# Reading a nanobody interface one mutant at a time

## The starting design

The target is the MD-2-related lipid-recognition domain-containing protein from Digenea, and the sequence shown may be one domain of it. The binder is a nanobody. Residues are numbered sequentially along each chain, so antibody numbering schemes don't apply.

Target sequence: MLLPFVILTSLLSISLGQWMNPLYMDCGSKTGKVNSLEVVPCEGPSCTLHRGKNSTIKLGFQSNVFVQAGSVAVHGVIAHVPVPFSLDNSHICDFLTPSCPIQPNQLYMYTFSLLVHSSYPPIRLDIRWELRDDSGSDIACVQFPAQIHD

Starting nanobody sequence: QVQLVESGGGLVQAGGSLRLSCAASESISRFYLMGWFRQAPGPEREFVATIIIGSGKTYYRNSVKGRFTISRDNAKNTVYLQMNNMKPEDTAVYYCAAFEDPNADGPELVAYWGQGTQVTVSS

Here is the predicted structure of the unmutated complex.
Amino acid sequence: MLLPFVILTSLLSISLGQWMNPLYMDCGSKTGKVNSLEVVPCEGPSCTLHRGKNSTIKLGFQSNVFVQAGSVAVHGVIAHVPVPFSLDNSHICDFLTPSCPIQPNQLYMYTFSLLVHSSYPPIRLDIRWELRDDSGSDIACVQFPAQIHD
Amino acid sequence: QVQLVESGGGLVQAGGSLRLSCAASESISRFYLMGWFRQAPGPEREFVATIIIGSGKTYYRNSVKGRFTISRDNAKNTVYLQMNNMKPEDTAVYYCAAFEDPNADGPELVAYWGQGTQVTVSS
Repeated sequence: MLLPFVILTSLLSISLGQWMNPLYMDCGSKTGKVNSLEVVPCEGPSCTLHRGKNSTIKLGFQSNVFVQAGSVAVHGVIAHVPVPFSLDNSHICDFLTPSCPIQPNQLYMYTFSLLVHSSYPPIRLDIRWELRDDSGSDIACVQFPAQIHD
Repeated sequence: QVQLVESGGGLVQAGGSLRLSCAASESISRFYLMGWFRQAPGPEREFVATIIIGSGKTYYRNSVKGRFTISRDNAKNTVYLQMNNMKPEDTAVYYCAAFEDPNADGPELVAYWGQGTQVTVSS
């Protein structure tokens, strides 16, 4: 029986899973592409978002076009209906490494900590996170499953 | 098939009140959560208010807190939204939604939507 190995592997996964990537899909990147997504905390393929606590997204991407500023949009997708999350700051450039302006075909990392507002209902949903170029087209679009709990 | 029918929409002057009703074709006790969403002129539908059917616990969008009250009547299979001190920015089509709490086996949320009722707030 590999019980000690399975337990140790599970514990190591849980301990190291503070930076687990969720299962995600590209939801329509047009003027760029997604390279990576990390969400913290996330304890499996579907992330639990705790009301009143921060969830951090790290989104690695490239753009096919020059982007001076761009913008960010976030939605909760409920039974195929997108419902916007309000961001206090939707400027890509305030959360980007390396800094703006975004040059074509270079790797960038967008990092943002979202406070999960206590007014959000306790439901399962998909989170759709969009980085948009100066024309409003999606440089990167990711969608991943999540649930909102206390 | 679950049907949700909204009523009570209409034209109201700023500062006025309206009460929306959402009648379900089945007992609402089968649902985990029910609520109201709205779509202003434009593409996006936003959260307004929800109620957990079992406990009666309520959740509100910050911009409506203190002005709107969600409630339920299990005997009538109906959820209500009392909207007081209405503002022009409350103008929207209001949709009722009901949510089952399916087991954890799938990523999809089981939700039912009504067809909406228009609310217009004039200044």

Every structure and every binding outcome here is computed, not measured at the bench.

In the model, the nanobody sits across a greasy strand surface and a neighboring proline-rich loop. Its framework does much of the work: F37 rests on target I78 and V83, R45 and W113 lie against target V81, F47 covers target S119 and P121, and E44 hydrogen-bonds to target H75. The CDRs add the rest. F99 meets target I78, L109 meets target I78 and R124, and T50 and Y59 lean on the proline loop. K57 sits close to target R51, which carries the same charge.

Each mutant below is compared with the parent, meaning the best design so far.

## Y32F and L33V

Both substitutions are in CDR1. In the parent, the Y32 side chain hydrogen-bonds to the backbone of target P122, while L33 just grazes target P121, P122 and I123.

Q: With Y32F and L33V, does the binder become less sticky toward the target?

A: Yes, it is predicted to be less sticky, so the parent stays. The model finds no reliable placement for the mutant, so its new contacts can't be read. One likely cost is the tyrosine hydroxyl, which phenylalanine lacks.

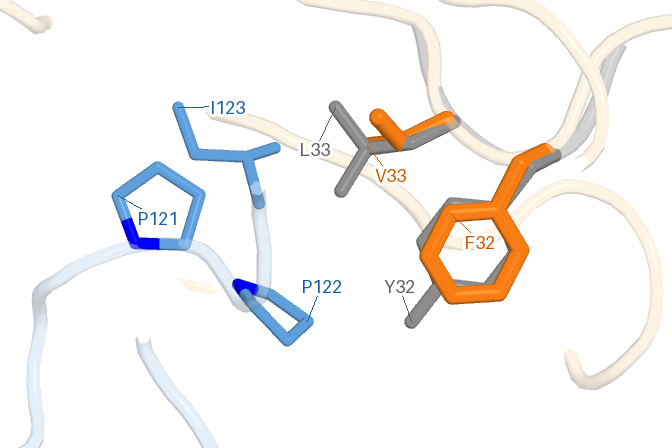
Close-up of Y32F and L33V laid onto the earlier pose, with old side chains gray, new ones orange, and target P121, P122 and I123 blue. In every panel, a dashed line is a polar contact in that particular model; a bond that most other predictions lack is treated as absent in the text.

## T50I and L109D

T50, in CDR2, packs against target P121. L109, in CDR3, packs against target I78 and R124.

Q: Does this pair give the target a stronger partner than the parent?

A: No, a weaker one is predicted, and neither substitution is kept. The pose is too uncertain to show what I50 and D109 touch. A charged aspartate is probably a poor neighbor for I78, even with the positive R124 nearby, but the two changes can't be separated.

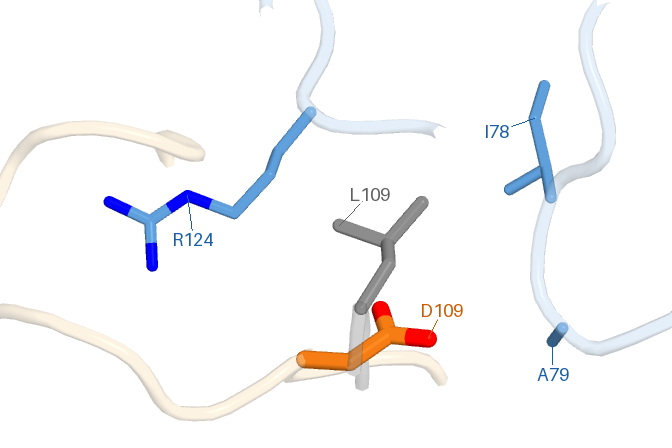
Close-up of L109D with target I78, A79 and R124.

## Y32A and G106Q

Y32 again starts with its side-chain hydrogen bond to the backbone of target P122. G106, in CDR3, uses its own backbone to hydrogen-bond to target R124.

Q: Is this a favorable change for binding the target?

A: No, it is predicted to be unfavorable, and the parent is unchanged. No trustworthy pose emerges for A32 or Q106. Alanine has no polar group to replace the tyrosine's hydrogen bond, which may be part of the loss.

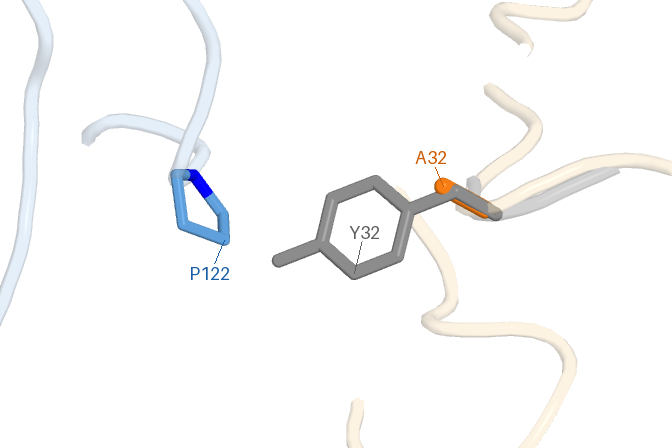
Close-up of Y32A laid onto the earlier pose, with target P122.

## L33F and A104V

L33 still only brushes target P121, P122 and I123. A104, in CDR3, has a similarly light touch on target R124.

Q: True or false: this mutant binds the target less tightly than the parent does?

A: True, by prediction; it binds less tightly and is set aside. Both substitutions add bulk without adding charge, and the model can't place them with confidence. The contacts don't explain the result.

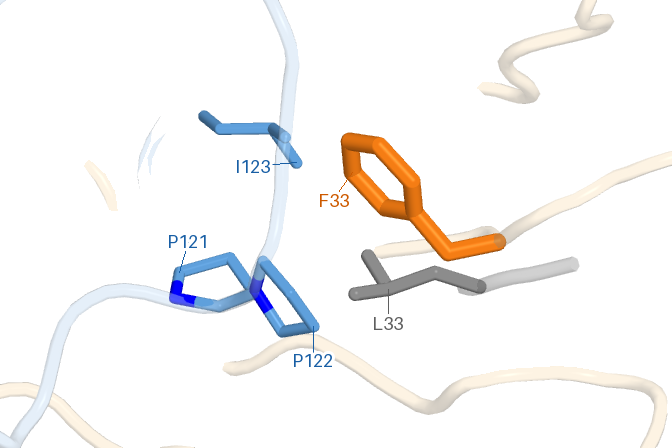
Close-up of L33F with target P121, P122 and I123.

## Y32D, K57R and F99L

Three CDRs change together. Y32 holds the backbone of target P122, K57 lies near the like-charged target R51, and F99 packs against target I78.

Q: Would one anticipate this mutant to bind the target less well than the parent?

A: Yes, weaker binding is predicted, and none of the three is carried forward. The new contacts are unresolved. Leucine gives F99's place a smaller side chain with no aromatic ring, a plausible loss beside I78, though the blame can't be assigned.

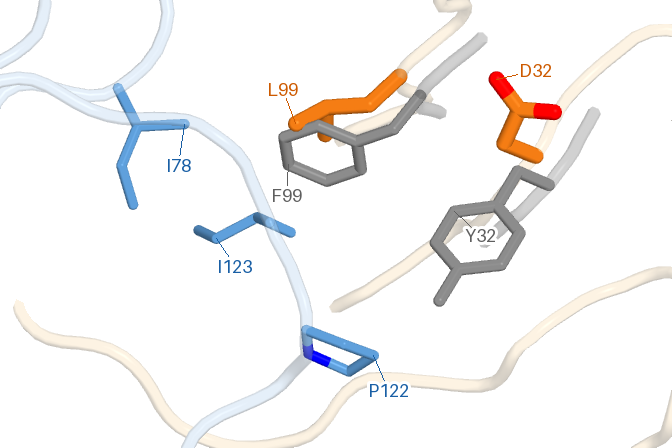
Close-up of Y32D and F99L with target I78, P122 and I123.

## Y32R, L33I and P102D

Y32 and L33 have the contacts already described. P102, in CDR3, lightly touches target R124.

Q: Does the binder lose stickiness toward the target with these three substitutions?

A: Yes, the prediction is a less sticky binder, and the parent remains. The model settles on no dependable pose, so nothing shows which change hurts. An aspartate near the positive R124 is reasonable chemistry on its own, so this result is not evidence against D102.

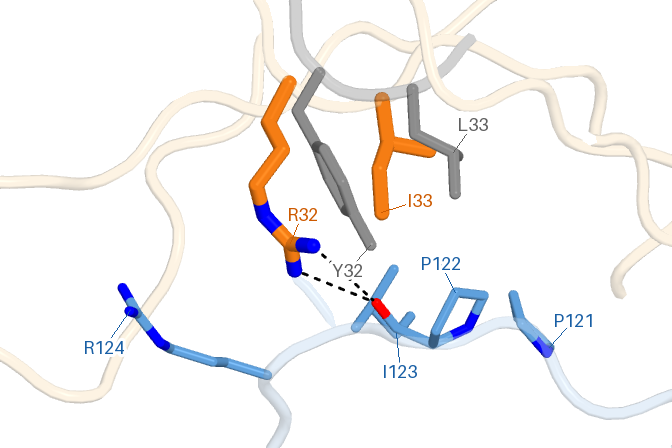
Close-up of Y32R and L33I with target P121, P122, I123 and R124.

## F99W and G106D

F99 packs against target I78, and the backbone of G106 hydrogen-bonds to target R124.

Q: Is this mutant a stronger partner for the target than the parent?

A: Yes, a stronger partner is predicted, and both substitutions join the parent. W99 now packs on target I78 and I123, and its side chain hydrogen-bonds to the backbone of R124. The W113 side chain gains a hydrogen bond to the backbone of I78. In exchange, L109 gives up its packing on I78, and D106 has no steady contact. Tryptophan's larger ring, which also carries a polar group, probably suits this spot.

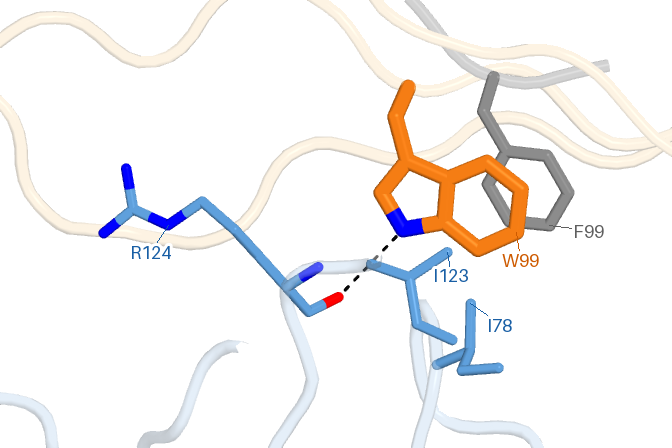
Close-up of F99W with target I78, I123 and R124.

## L33D and Y59Q

In the new parent, L33 packs on target P122 and I123. Y59 hydrogen-bonds to target R51 and packs on R51, P121 and P122.

Q: Is this pair favorable for binding the target?

A: No, it is predicted to be strongly unfavorable, and the parent holds. The mutant's pose can't be trusted, so its contacts stay unknown. Glutamine can hydrogen-bond but has no aromatic ring to lay against the prolines, a likely part of the loss.

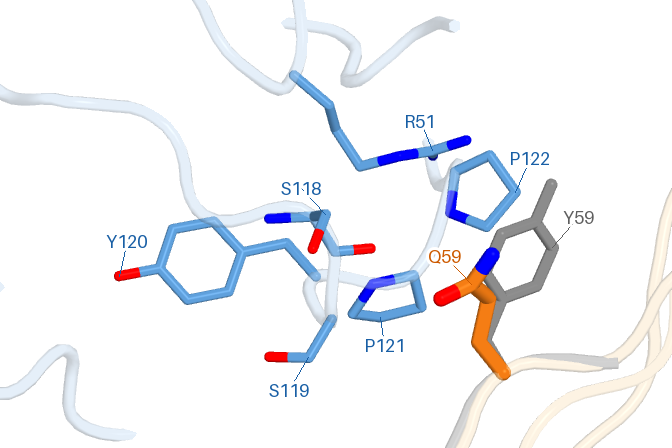
Close-up of Y59Q laid onto the earlier pose, with target R51, S118, S119, Y120, P121 and P122.

## L33H and Y59K

The same two positions change again, from the same contacts: L33 on target P122 and I123, Y59 on R51 and the two prolines.

Q: True or false: this mutant binds the target less tightly than the parent?

A: True; the prediction is much looser binding, and neither substitution is kept. No clear pose appears. K59 would bring a positive charge toward the positive R51, so repulsion is a fair suspicion.

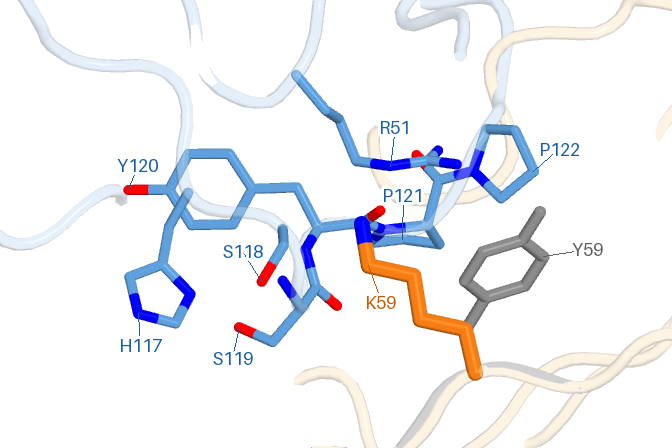
Close-up of Y59K laid onto the earlier pose, with target R51, H117, S118, S119, Y120, P121 and P122.

## T50A and A111F

T50 packs on target P121. A111, in CDR3, skims target I78 and A79.

Q: Should one expect this mutant to bind the target less well than the parent?

A: Yes, far weaker binding is expected from the model, and the parent stands. The new side chains can't be placed reliably. Phenylalanine is much larger than alanine and may not fit at position 111, though T50A could also contribute.

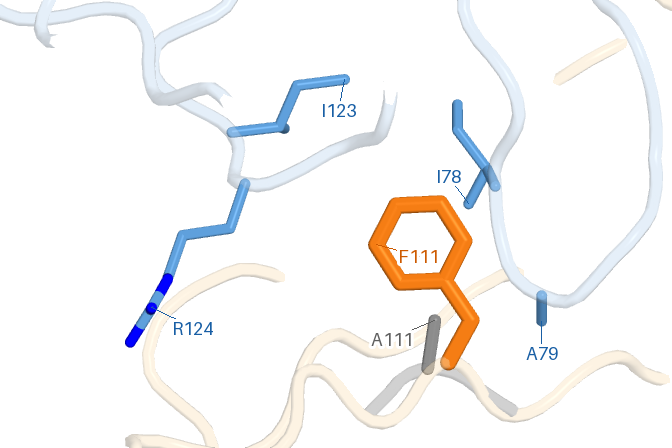
Close-up of A111F laid onto the earlier pose, with target I78, A79, I123 and R124.

## T50I and Y59S

T50 packs on target P121, and Y59 both hydrogen-bonds to target R51 and covers R51, P121 and P122.

Q: With these two substitutions, is the binder less sticky toward the target?

A: Yes, it is predicted to be much less sticky, and both are dropped. The computed pose is unreliable. Serine keeps a hydroxyl but loses the tyrosine's large ring, which probably leaves the proline loop poorly covered.

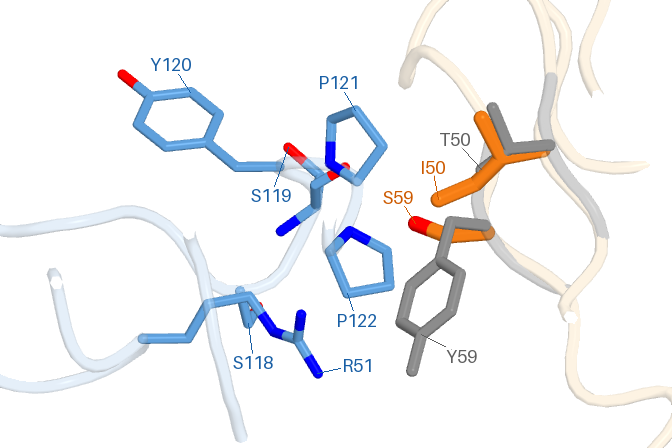
Close-up of T50I and Y59S laid onto the earlier pose, with target R51, S118, S119, Y120, P121 and P122.

## Y32L, T50V and Y59L

In this parent, Y32 makes only slight contact with target P122. T50 and Y59 keep their packing on the proline loop, and Y59 its hydrogen bond to target R51.

Q: Does the target gain a stronger partner here?

A: No, a far weaker one is predicted, and the parent is kept. Again the model offers no firm pose. L59 is greasy but has neither an aromatic ring nor a hydroxyl, so bulk alone may not replace tyrosine there.

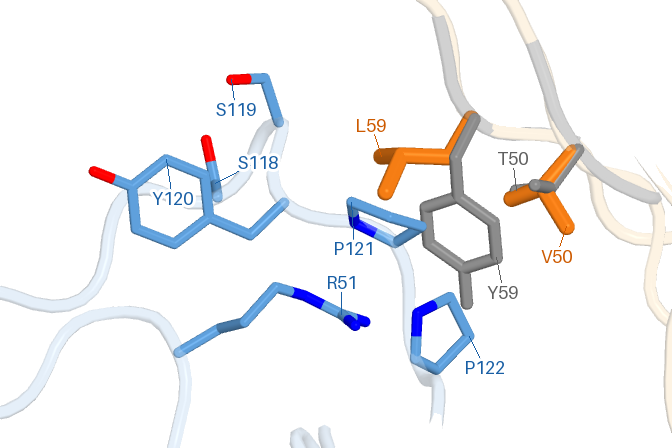
Close-up of T50V and Y59L laid onto the earlier pose, with target R51, S118, S119, Y120, P121 and P122.

## T50N and A111Q

T50 packs on target P121, and A111 lightly touches target I78 and A79.

Q: Is this a favorable change for binding the target?

A: No, a strongly unfavorable one by prediction, and neither substitution survives. The contacts of N50 and Q111 are unresolved. Asparagine is polar, as threonine is, so polarity at position 50 is evidently not enough to rescue this pair. The contacts say no more than that.

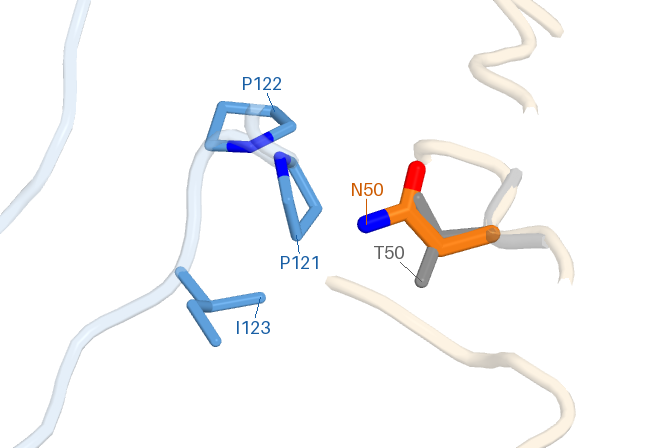
Close-up of T50N laid onto the earlier pose, with target P121, P122 and I123.

## L33T and P102E

L33 packs on target P122 and I123, while P102 packs on target R124.

Q: True or false: this mutant binds the target less tightly than the parent does?

A: False; it is predicted to bind more tightly, and both substitutions are carried forward. T33 packs on I123, and E102 only lightly meets R124. Visible packing shrinks at both positions, so contacts alone don't account for the gain. The negative charge of E102 near the positive R124 may help.

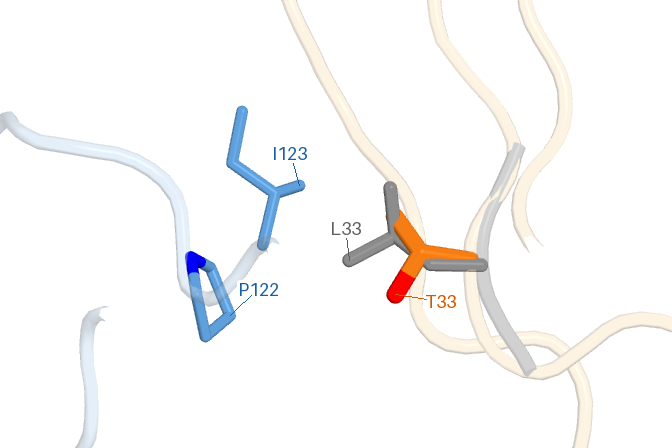
Close-up of L33T with target P122 and I123.

## I52V, E102D and V110F

I52, in CDR2, packs on target P122. E102 sits lightly by target R124, and V110, in CDR3, has no steady contact with the target.

Q: Would one anticipate weaker binding from this mutant than from the parent?

A: No, better binding is predicted, and all three substitutions enter the parent. F110 now packs on target R124 and L125. D102 keeps its negative charge, lightly touching R124 and Q147, while V52 retreats to a faint contact with P122. The larger side chain at position 110 is a likely contributor, since it reaches target surface that valine did not.

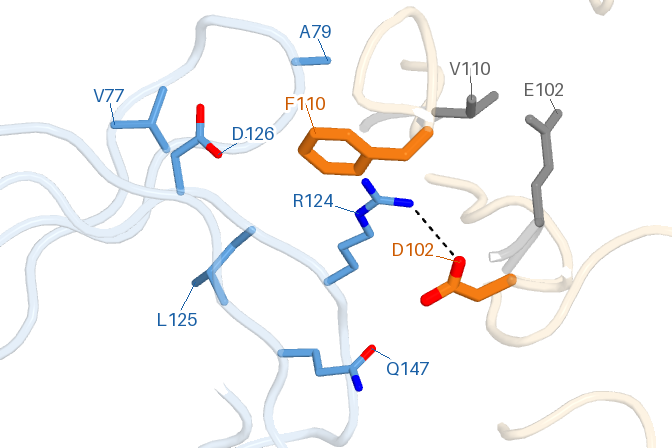
Close-up of E102D and V110F with target V77, A79, R124, L125, D126 and Q147.

## T33L, Y59R and P107I

The T33 side chain now hydrogen-bonds to the backbone of target P122 and packs on I123. Y59 holds target R51 and the prolines, and P107, in CDR3, grazes target R124.

Q: Does the binder become less sticky with these substitutions?

A: Yes, much less sticky by prediction, and the parent is unchanged. No solid pose is found. R59 would set a positive charge near the positive R51, a probable source of trouble, though three changes are mixed here.

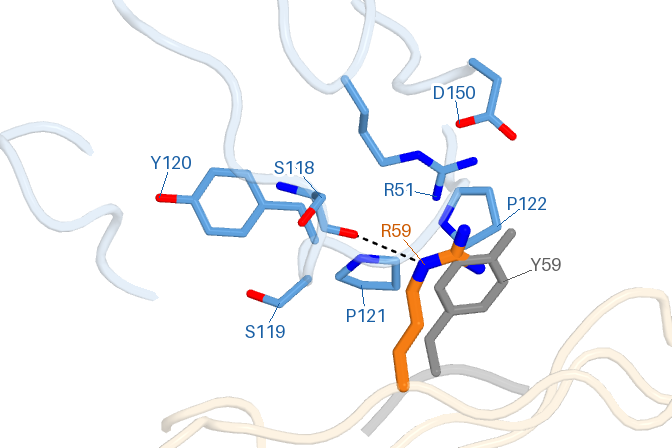
Close-up of Y59R with target R51, S118, S119, Y120, P121, P122 and D150.

## T33F and K57S

T33 keeps its side-chain hydrogen bond to the backbone of target P122 and its packing on I123. K57 is still close to the like-charged target R51.

Q: Is the resulting mutant a stronger partner than the parent?

A: No, it is predicted to be a far weaker one, and neither substitution is kept. The pose is not dependable. Phenylalanine can't make threonine's side-chain hydrogen bond, which may matter. Removing K57's charge near R51 does not rescue the pair.

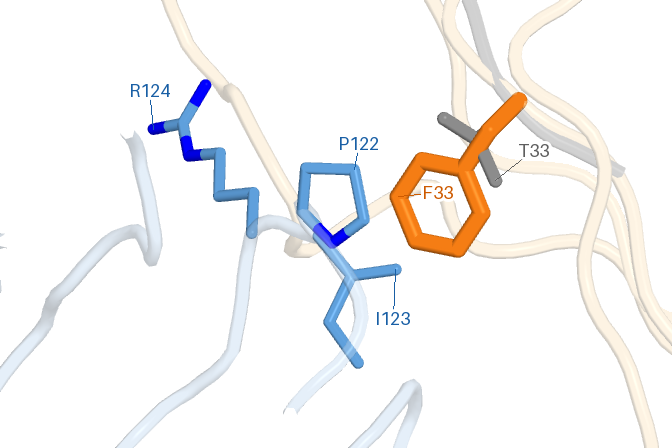
Close-up of T33F laid onto the earlier pose, with target P122, I123 and R124.

## Y32D and F110M

Y32 barely meets target P122, and F110 packs on target R124 and L125.

Q: Is this pair a favorable change for binding the target?

A: Yes, it is predicted to be favorable, and both substitutions join the parent. M110 still packs on R124 but no longer on L125, and D32 has no steady contact. The backbone of E100 gains a hydrogen bond to R124, while T33 loses its bond to P122 and Y59 its bond to R51. With gains and losses mixed, the contacts don't settle the reason.

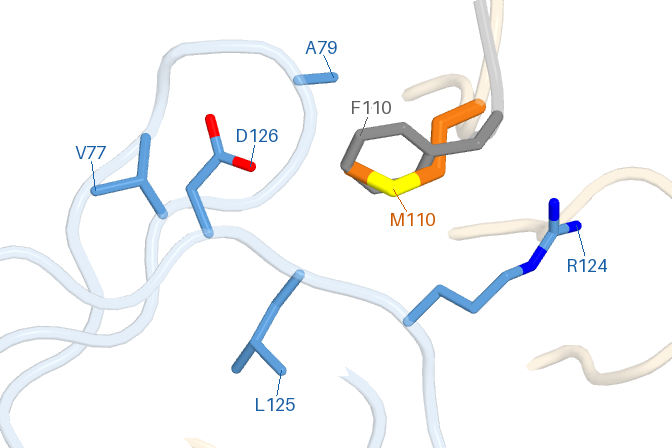
Close-up of F110M with target V77, A79, R124, L125 and D126.

## The final design

This last mutant is the overall best, and it is predicted to bind far better than the starting design. It carries Y32D, L33T, I52V, F99W, P102D, G106D and V110M. The model is confident of its pose, in which D102 forms a salt bridge with target R124.

Final nanobody sequence: QVQLVESGGGLVQAGGSLRLSCAASESISRFDTMGWFRQAPGPEREFVATIVIGSGKTYYRNSVKGRFTISRDNAKNTVYLQMNNMKPEDTAVYYCAAWEDDNADDPELMAYWGQGTQVTVSS

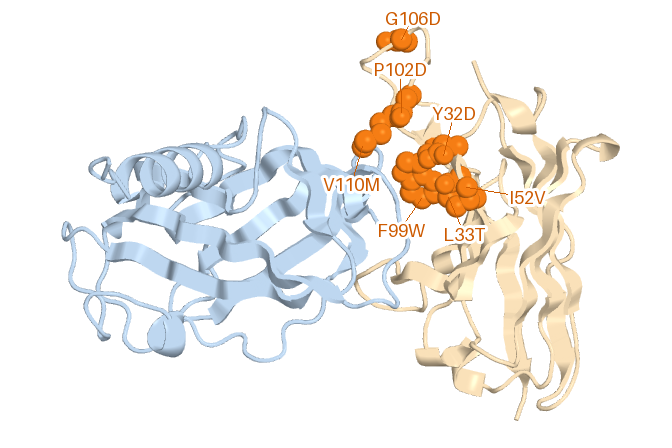
The whole final complex, target pale blue and binder pale orange, with side chains that differ from the start shown as orange spheres.

## What this target wants from a binder

The predictions favor a broad aromatic at position 99. Tryptophan there packs on target I78, I123 and R124 and hydrogen-bonds to the backbone of R124. It arrived with G106D, so the credit is shared.

They also favor keeping Y59. Glutamine, lysine, serine, leucine and arginine all came out far worse, always alongside another change. The aromatic packing on target R51, P121 and P122 persists in the final design even without the hydrogen bond to R51, so the ring looks like the steadier asset. Positive charge here is best avoided.

T50 also looks worth keeping against target P121: isoleucine, alanine, valine and asparagine all appeared in losing combinations. At position 33, threonine is the only replacement in a favored mutant, while larger greasy side chains, valine, aspartate and histidine all sat in disfavored ones. Its hydrogen bond to P122 is not essential, since the final design lacks it.

Around target R124, an acid at position 102 fits well, and an unbranched, greasy methionine at 110 adds packing. Position 32 depends on context: aspartate appears in both a losing and a winning combination. Bulk at position 111 is a risk, but it was only tried together with changes at T50.

Finally, the framework residues F37, E44, R45, F47 and W113 were never varied. They hold target I78, V81, V83, H75, P84 and P121 in the final model, so the sensible default is to leave them alone.